# Fitting a helical minibinder to the sheet of a prophage protein

A binder lying across a β-sheet has to bury nonpolar surface while finding partners for the polar groups it cuts off from water. On this target, a prophage protein, the site mixes glycines and alanines with larger hydrophobic side chains, amides and charges. The binder is a 72-residue miniprotein that meets it with two helices.

Target sequence: MAMTLEQVRQVIITRMLSFTGIDQARIQYPNAPSFKVPKDGLWCRLTIAGGSSFISGITDLPCTRRTGSIMIQCFARPHTGEKDITVLSDALLGHFEYFFKDHLQCLQGQSIYAGKVSDFIQYNISIFYSVN

Starting binder: SMPSIMDVINLVQIAGNALLPEEMKEEFNDKHDEAQEYIFQNFDKLSEKEIHKMMIDLLMKFLKKKKEFLSQ

Predicted starting complex, target first:
């Protein structure tokens, strides 16, 4: 049986909750309005992109596979975290790449330097997933 | 495709951070974050073409602001 969008999000969030590469207080989960950016050190933000891609009834070949992306924005201040941010980024990539649970299959990911934003260096981690 | 969509989102952010003056980066990245969140929340409702247009239009808007900013 295929997973709902909410079930997919719950599995991904649960996987992020098991990550030990930084303190959980430094992870901004989706829809977390009480999150406060740490004064020092690394922090990151989890965003989940995805939707229903079941294209049945309109084509001769129904599609039951749903795809999406896990996006994790990693931030550090330039002076205090540059080496640590690449270590965090690699750890997050390894934590999610090829993770499988229920019907969710994470695929290859990538880590991309996104530049300097205000006082933060930013790396973007993207991990693609499919739901069978 | 999801790779193409994520590529344009990331490329627009990288381009804005590389091309815009420091004074404009905070607003640009705030607007980029808003656009990304909207895309993710409406992923089922947006075509790939619409998403590419949204992200390119955001960048071009700020590059136009840059031209005006530098001419002052």

All structures and outcomes here are computed, and none has been checked by experiment. Each candidate makes one or more swaps in the working design, meaning the best binder so far.

## 1. M6V

Binder Met6, on helix 1, rests against target Ser69, Met71 and Phe128. Checked in silico, M6V looks like a large upgrade, and it enters the working design.

Valine keeps the contacts with target Met71 and Phe128 and gives up Ser69. A short side chain may fit more easily here, with less flexibility to lose on binding.

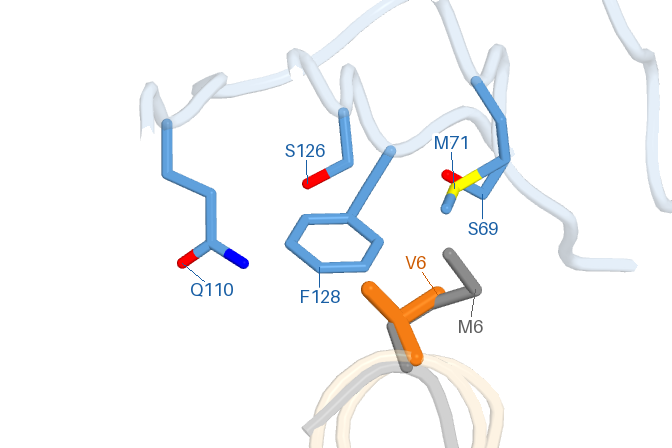
M6V beside target Ser69, Met71 and Phe128, with the old side chain gray, the new one orange and target residues blue. Throughout, dashed lines are the polar contacts of just the one model drawn; only those that persist from model to model count as bonds in the text.

## 2. D33W

Binder Asp33, on helix 2, forms a salt bridge with target Arg45 and a hydrogen bond with Gln73. In predicted standing, D33W roughly matches the working design, which stays as it is.

The binder adopts a different pose, with tryptophan against target Met71, Ile72, Gln73 and Asn124. New packing may offset the lost polar bonds, but this does not show that tryptophan fits the original pose.

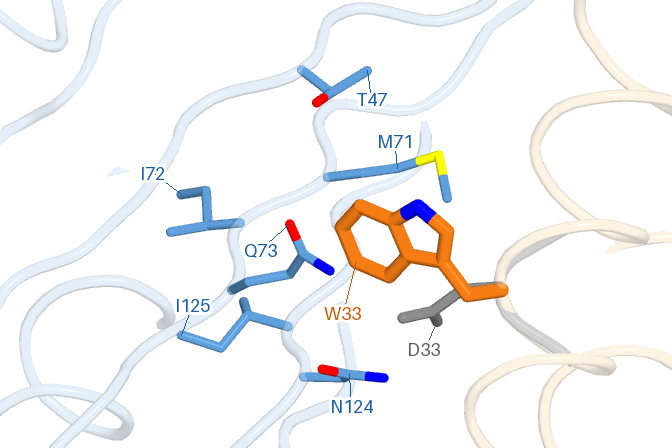
D33W near target Met71, Ile72, Gln73 and Asn124, with the old binder laid onto the new pose.

## 3. Q13Y

Binder Gln13, on helix 1, touches target Ala114 and hydrogen-bonds to Gln122 and Asn124. According to the prediction, Q13Y makes the binder far worse at holding the target.

No reliable bound arrangement emerges. Glutamine's amide can donate and accept hydrogen bonds, and a bulky phenol probably cannot reach the same partners.

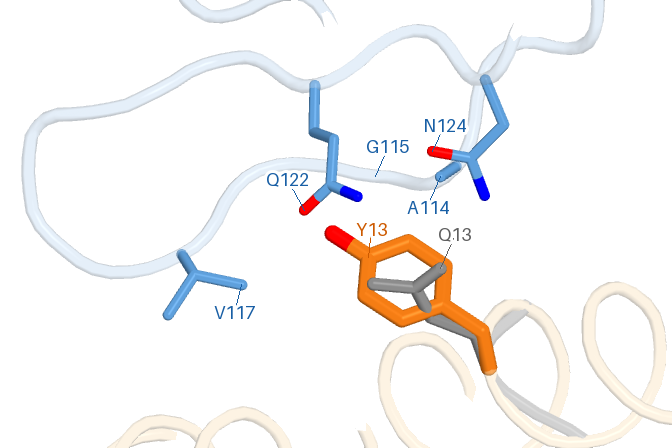
Q13Y laid onto the earlier pose, near target Ala114, Gln122 and Asn124.

## 4. M2W and Q13L

Binder Met2 lies over target Gly68, Ser69 and Phe128, while binder Gln13 bonds to target Gln122 and Asn124. In silico, this pair looks like a large downgrade.

The binder's placement becomes uncertain. Leucine cannot replace the amide's hydrogen bonds, and tryptophan may be too bulky against the strand. Either swap could be responsible.

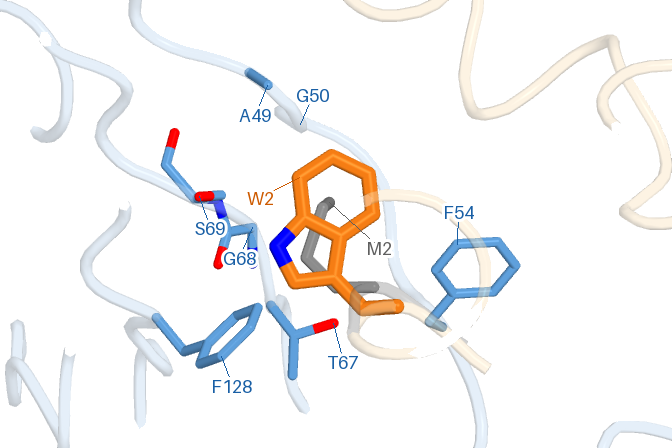
M2W near target Gly68, Ser69 and Phe128.

## 5. F40A

Binder Phe40, on helix 2, covers target Thr47, Ala49 and Met71. F40A is predicted to fall far short of the working design.

There is no dependable pose to inspect. A lone methyl group probably covers too little of this largely nonpolar patch.

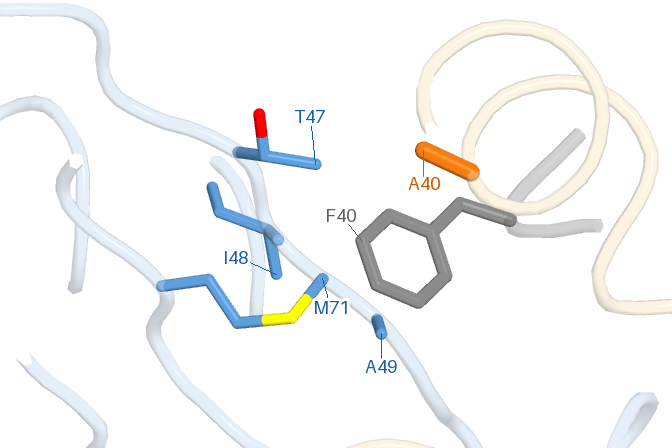
F40A near target Thr47, Ala49 and Met71.

## 6. V6M and F43I

Binder Val6 touches target Met71 and Phe128, and binder Phe43, on helix 2, lies on target Gly50 and Gly51. The prediction has this candidate holding the target less well.

Methionine regains target Ser69, while isoleucine keeps only Gly50. Undoing the first swap plausibly explains the loss, so isoleucine's own effect remains unknown.

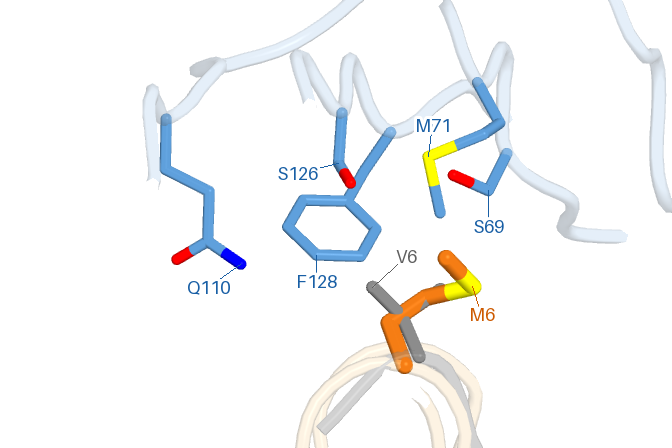
V6M near target Ser69, Met71 and Phe128.

## 7. N10Y and E37L

Binder Asn10, on helix 1, touches target Ile112 and hydrogen-bonds to Asn124. Binder Glu37, on helix 2, forms a salt bridge with target Arg45. Checked computationally, the two swaps amount to a large downgrade.

No convincing complex results. Leucine removes a charge pair, and tyrosine puts a large ring where a small amide fits. Both are plausible costs, and this candidate cannot separate them.

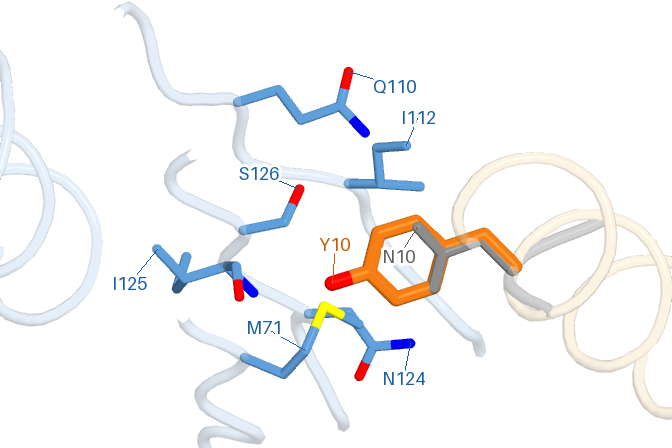
N10Y laid onto the earlier pose, near target Ile112 and Asn124.

## 8. K25E, E26S and F43Y

On helix 2, binder Lys25 grazes target Lys116 and Val117, and binder Glu26 brushes target Val117 and Ser118. Binder Phe43 covers target Gly50 and Gly51. As modelled, this set underperforms the working design by a wide margin.

The binder cannot be placed with confidence. The altered charges might matter, as might a hydroxyl left without a partner, but no contacts are available to settle it.

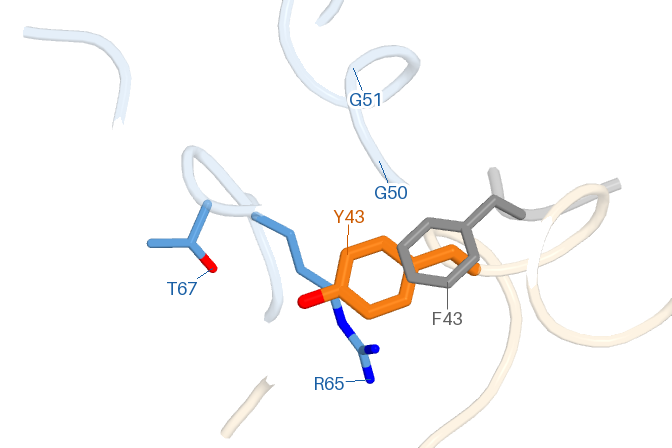
F43Y near target Gly50, Gly51, Arg65 and Thr67.

## 9. P3E and F43L

Binder Pro3, at the start of helix 1, touches target Phe128, and binder Phe43 sits on target Gly50 and Gly51. According to the prediction, these swaps make the binder far better at holding the target. Both join the working design.

Glutamate still touches target Phe128, while leucine shifts onto Ala49. Leucine may nestle better against that methyl group, and a negative charge generally suits a helix's first turn. Neither swap can claim the gain alone.

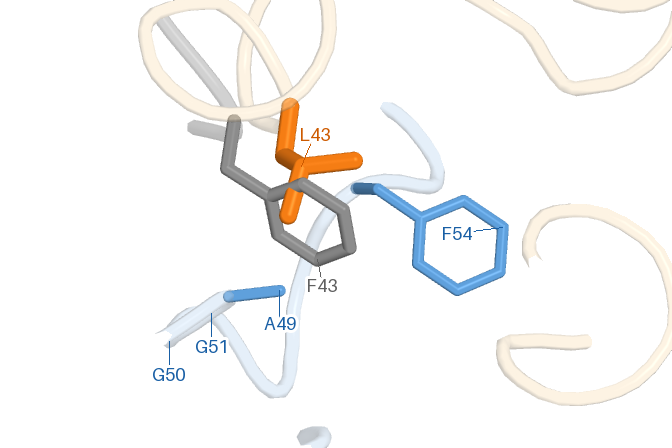
F43L near target Ala49, Gly50 and Gly51.

## 10. L43F and D44E

Binder Leu43 contacts target Ala49, and binder Asp44 only skims target Ser53. In silico, this candidate looks like a downgrade.

Phenylalanine moves back onto target Gly50, and glutamate makes glancing contact with Gly51, Ser52 and Ser53. The result fits a preference for leucine against target Ala49, although the second swap clouds the comparison.

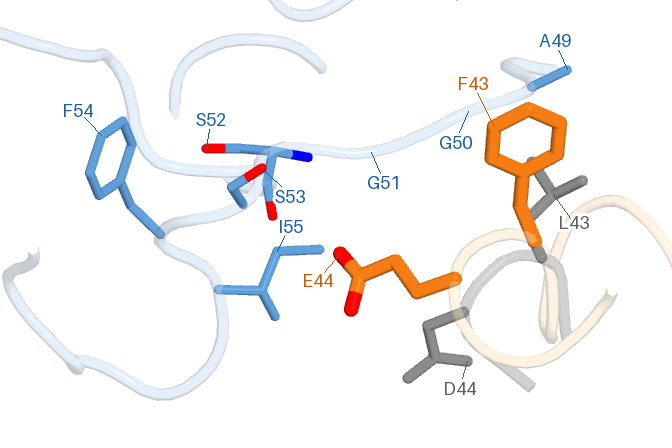
L43F and D44E near target Ala49, Gly50, Gly51, Ser52 and Ser53.

## 11. Q36L

Binder Gln36, on helix 2, just reaches target Gln73. Q36L is predicted to run about level with the working design and is not kept.

Leucine settles against target Thr47 and Met71, but binder Val6 loses its own contact with that methionine. The gain and the loss may cancel.

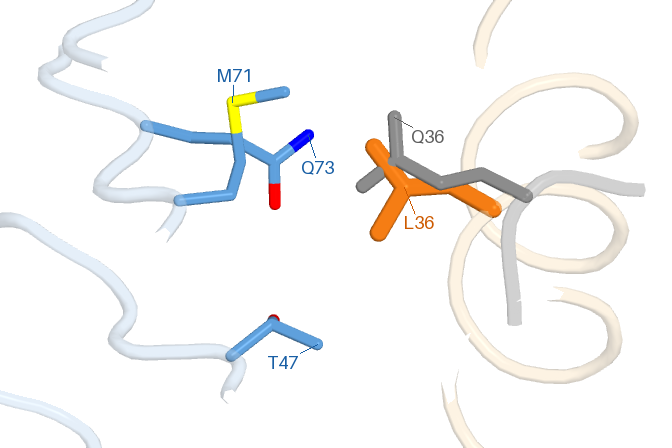
Q36L near target Thr47, Met71 and Gln73.

## 12. E3W

Binder Glu3 leans on target Phe128. The prediction has E3W holding the target far less well.

Tryptophan keeps target Phe128 and adds Gln108, so the contacts do not explain the drop. Losing a favorable charge at the start of the helix is one possibility.

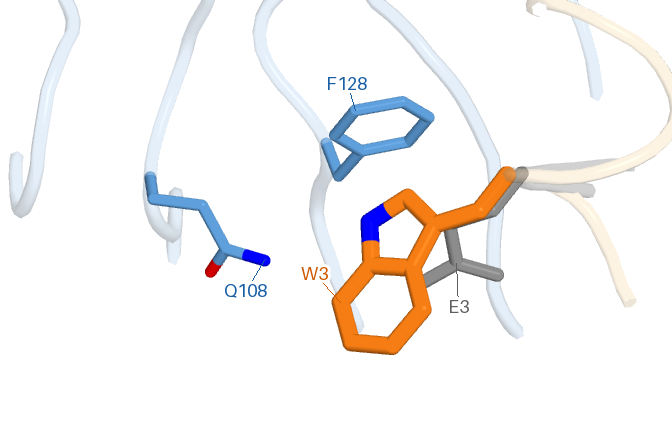
E3W near target Gln108 and Phe128.

## 13. M2Y

Binder Met2 lies along target Gly68, Ser69 and Phe128. Checked in silico, M2Y looks like a large downgrade.

No trustworthy pose is found, as with the candidate carrying tryptophan here. Flexible methionine may follow this surface in a way that rigid rings cannot.

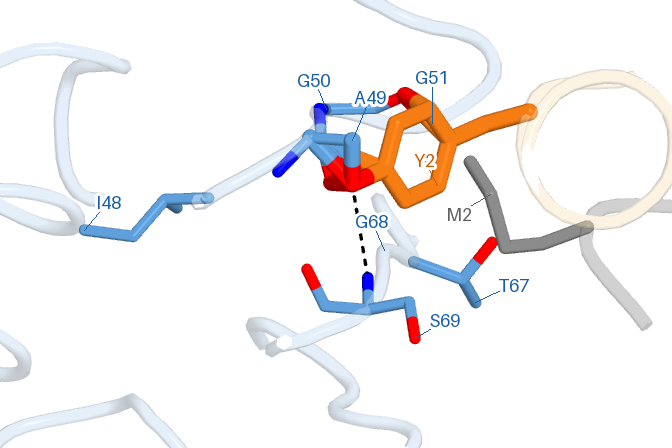
M2Y near target Thr67, Gly68 and Ser69.

## 14. D7H, F40V and D44E

Binder Asp7 and Asp44 lightly touch target Gln110 and Ser53, respectively, while binder Phe40 covers target Thr47, Ala49 and Met71. In predicted standing, this set outperforms the working design, and all three swaps are carried forward.

Valine retains target Thr47 and Ala49, histidine has no consistent partner, and glutamate grazes target Ser52. Valine may provide enough nonpolar bulk where alanine provides too little, but the contacts do not reveal which swap brings the gain.

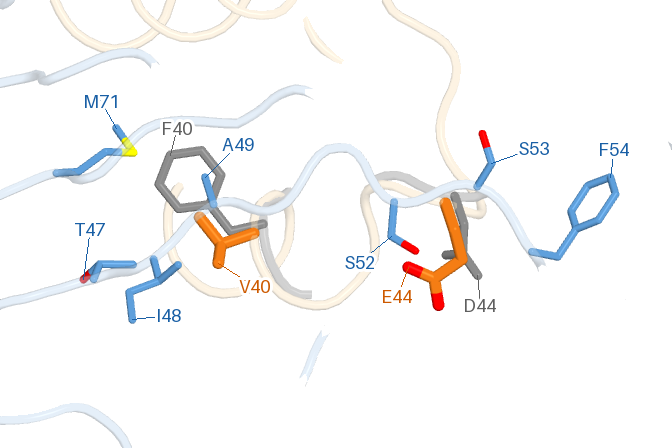
F40V and D44E near target Thr47, Ala49, Ser52 and Met71.

## 15. N29L

Binder Asn29, on helix 2, sits against target Val117. According to the prediction, N29L leaves the binder far worse at holding the target.

The pose is no longer well defined. Leucine beside valine sounds compatible, so the old contact offers no explanation, though the extra bulk may matter.

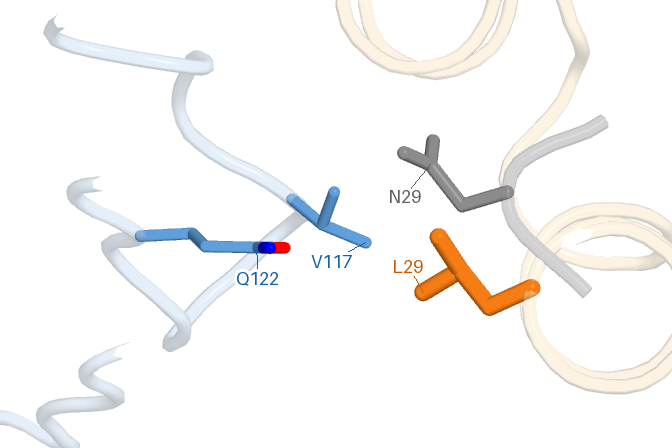
N29L near target Val117 and Gln122.

## 16. E3K, N10M and N17L

Binder Glu3 touches target Phe128, and binder Asn10 meets target Ile112 and bonds to Asn124. Binder Asn17 hydrogen-bonds to the backbone of target Ala114 and touches Gly115. Computationally, the combination looks like a large downgrade.

No reliable placement remains. Removing two hydrogen-bonding amides is a likely cause, and the charge reversal could contribute.

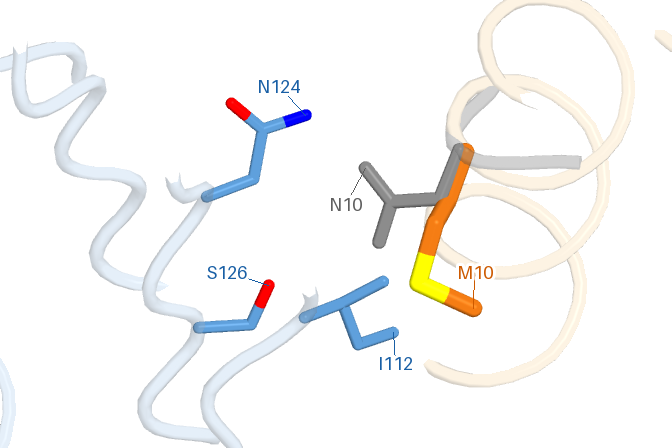
N10M laid onto the earlier pose, near target Ile112, Asn124 and Ser126.

## What this target wants

The best design is candidate 14, which carries P3E, M6V, D7H, F40V, F43L and D44E. It is predicted to be far better than the start, with a confidently modelled interface.

Final binder: SMESIVHVINLVQIAGNALLPEEMKEEFNDKHDEAQEYIVQNLEKLSEKEIHKMMIDLLMKFLKKKKEFLSQ

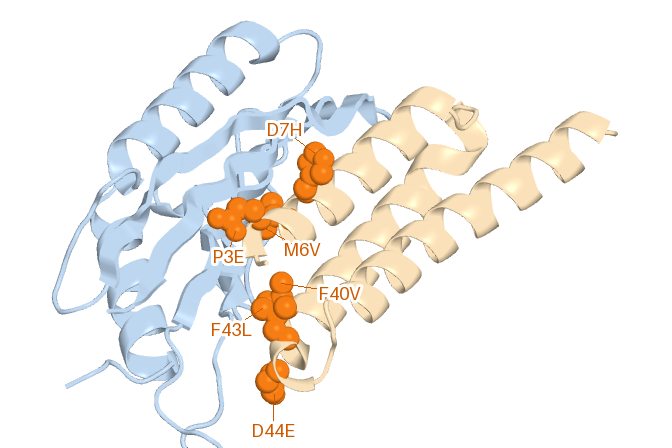
The final complex, with the target pale blue, the binder pale orange and side chains that differ from the start as orange spheres.

The predictions favor modest aliphatic side chains for packing: binder Val6 on target Phe128, binder Val40 on target Thr47 and Ala49, and binder Leu43 on target Ala49 and Gly50. Only Val6 shows its benefit in isolation. Flexible Met2 and acidic Glu3 complete the binder's cover of target Phe128.

They also favor keeping the binder's amides. Asn10, Gln13 and Asn17 form a row that hydrogen-bonds to target Asn124, Gln122 and the Ala114 backbone, while binder Asn29 meets target Val117. Binder Asp33 pairs with target Arg45 and Gln73, although tryptophan does about as well in another pose.

The changes to avoid, on these predictions, are large rings at binder positions 2, 3 and 13, leucine at 29, and trimming position 40 to alanine. Replacing binder Asn10 or Asn17 also looks risky, though that evidence comes only from combined swaps.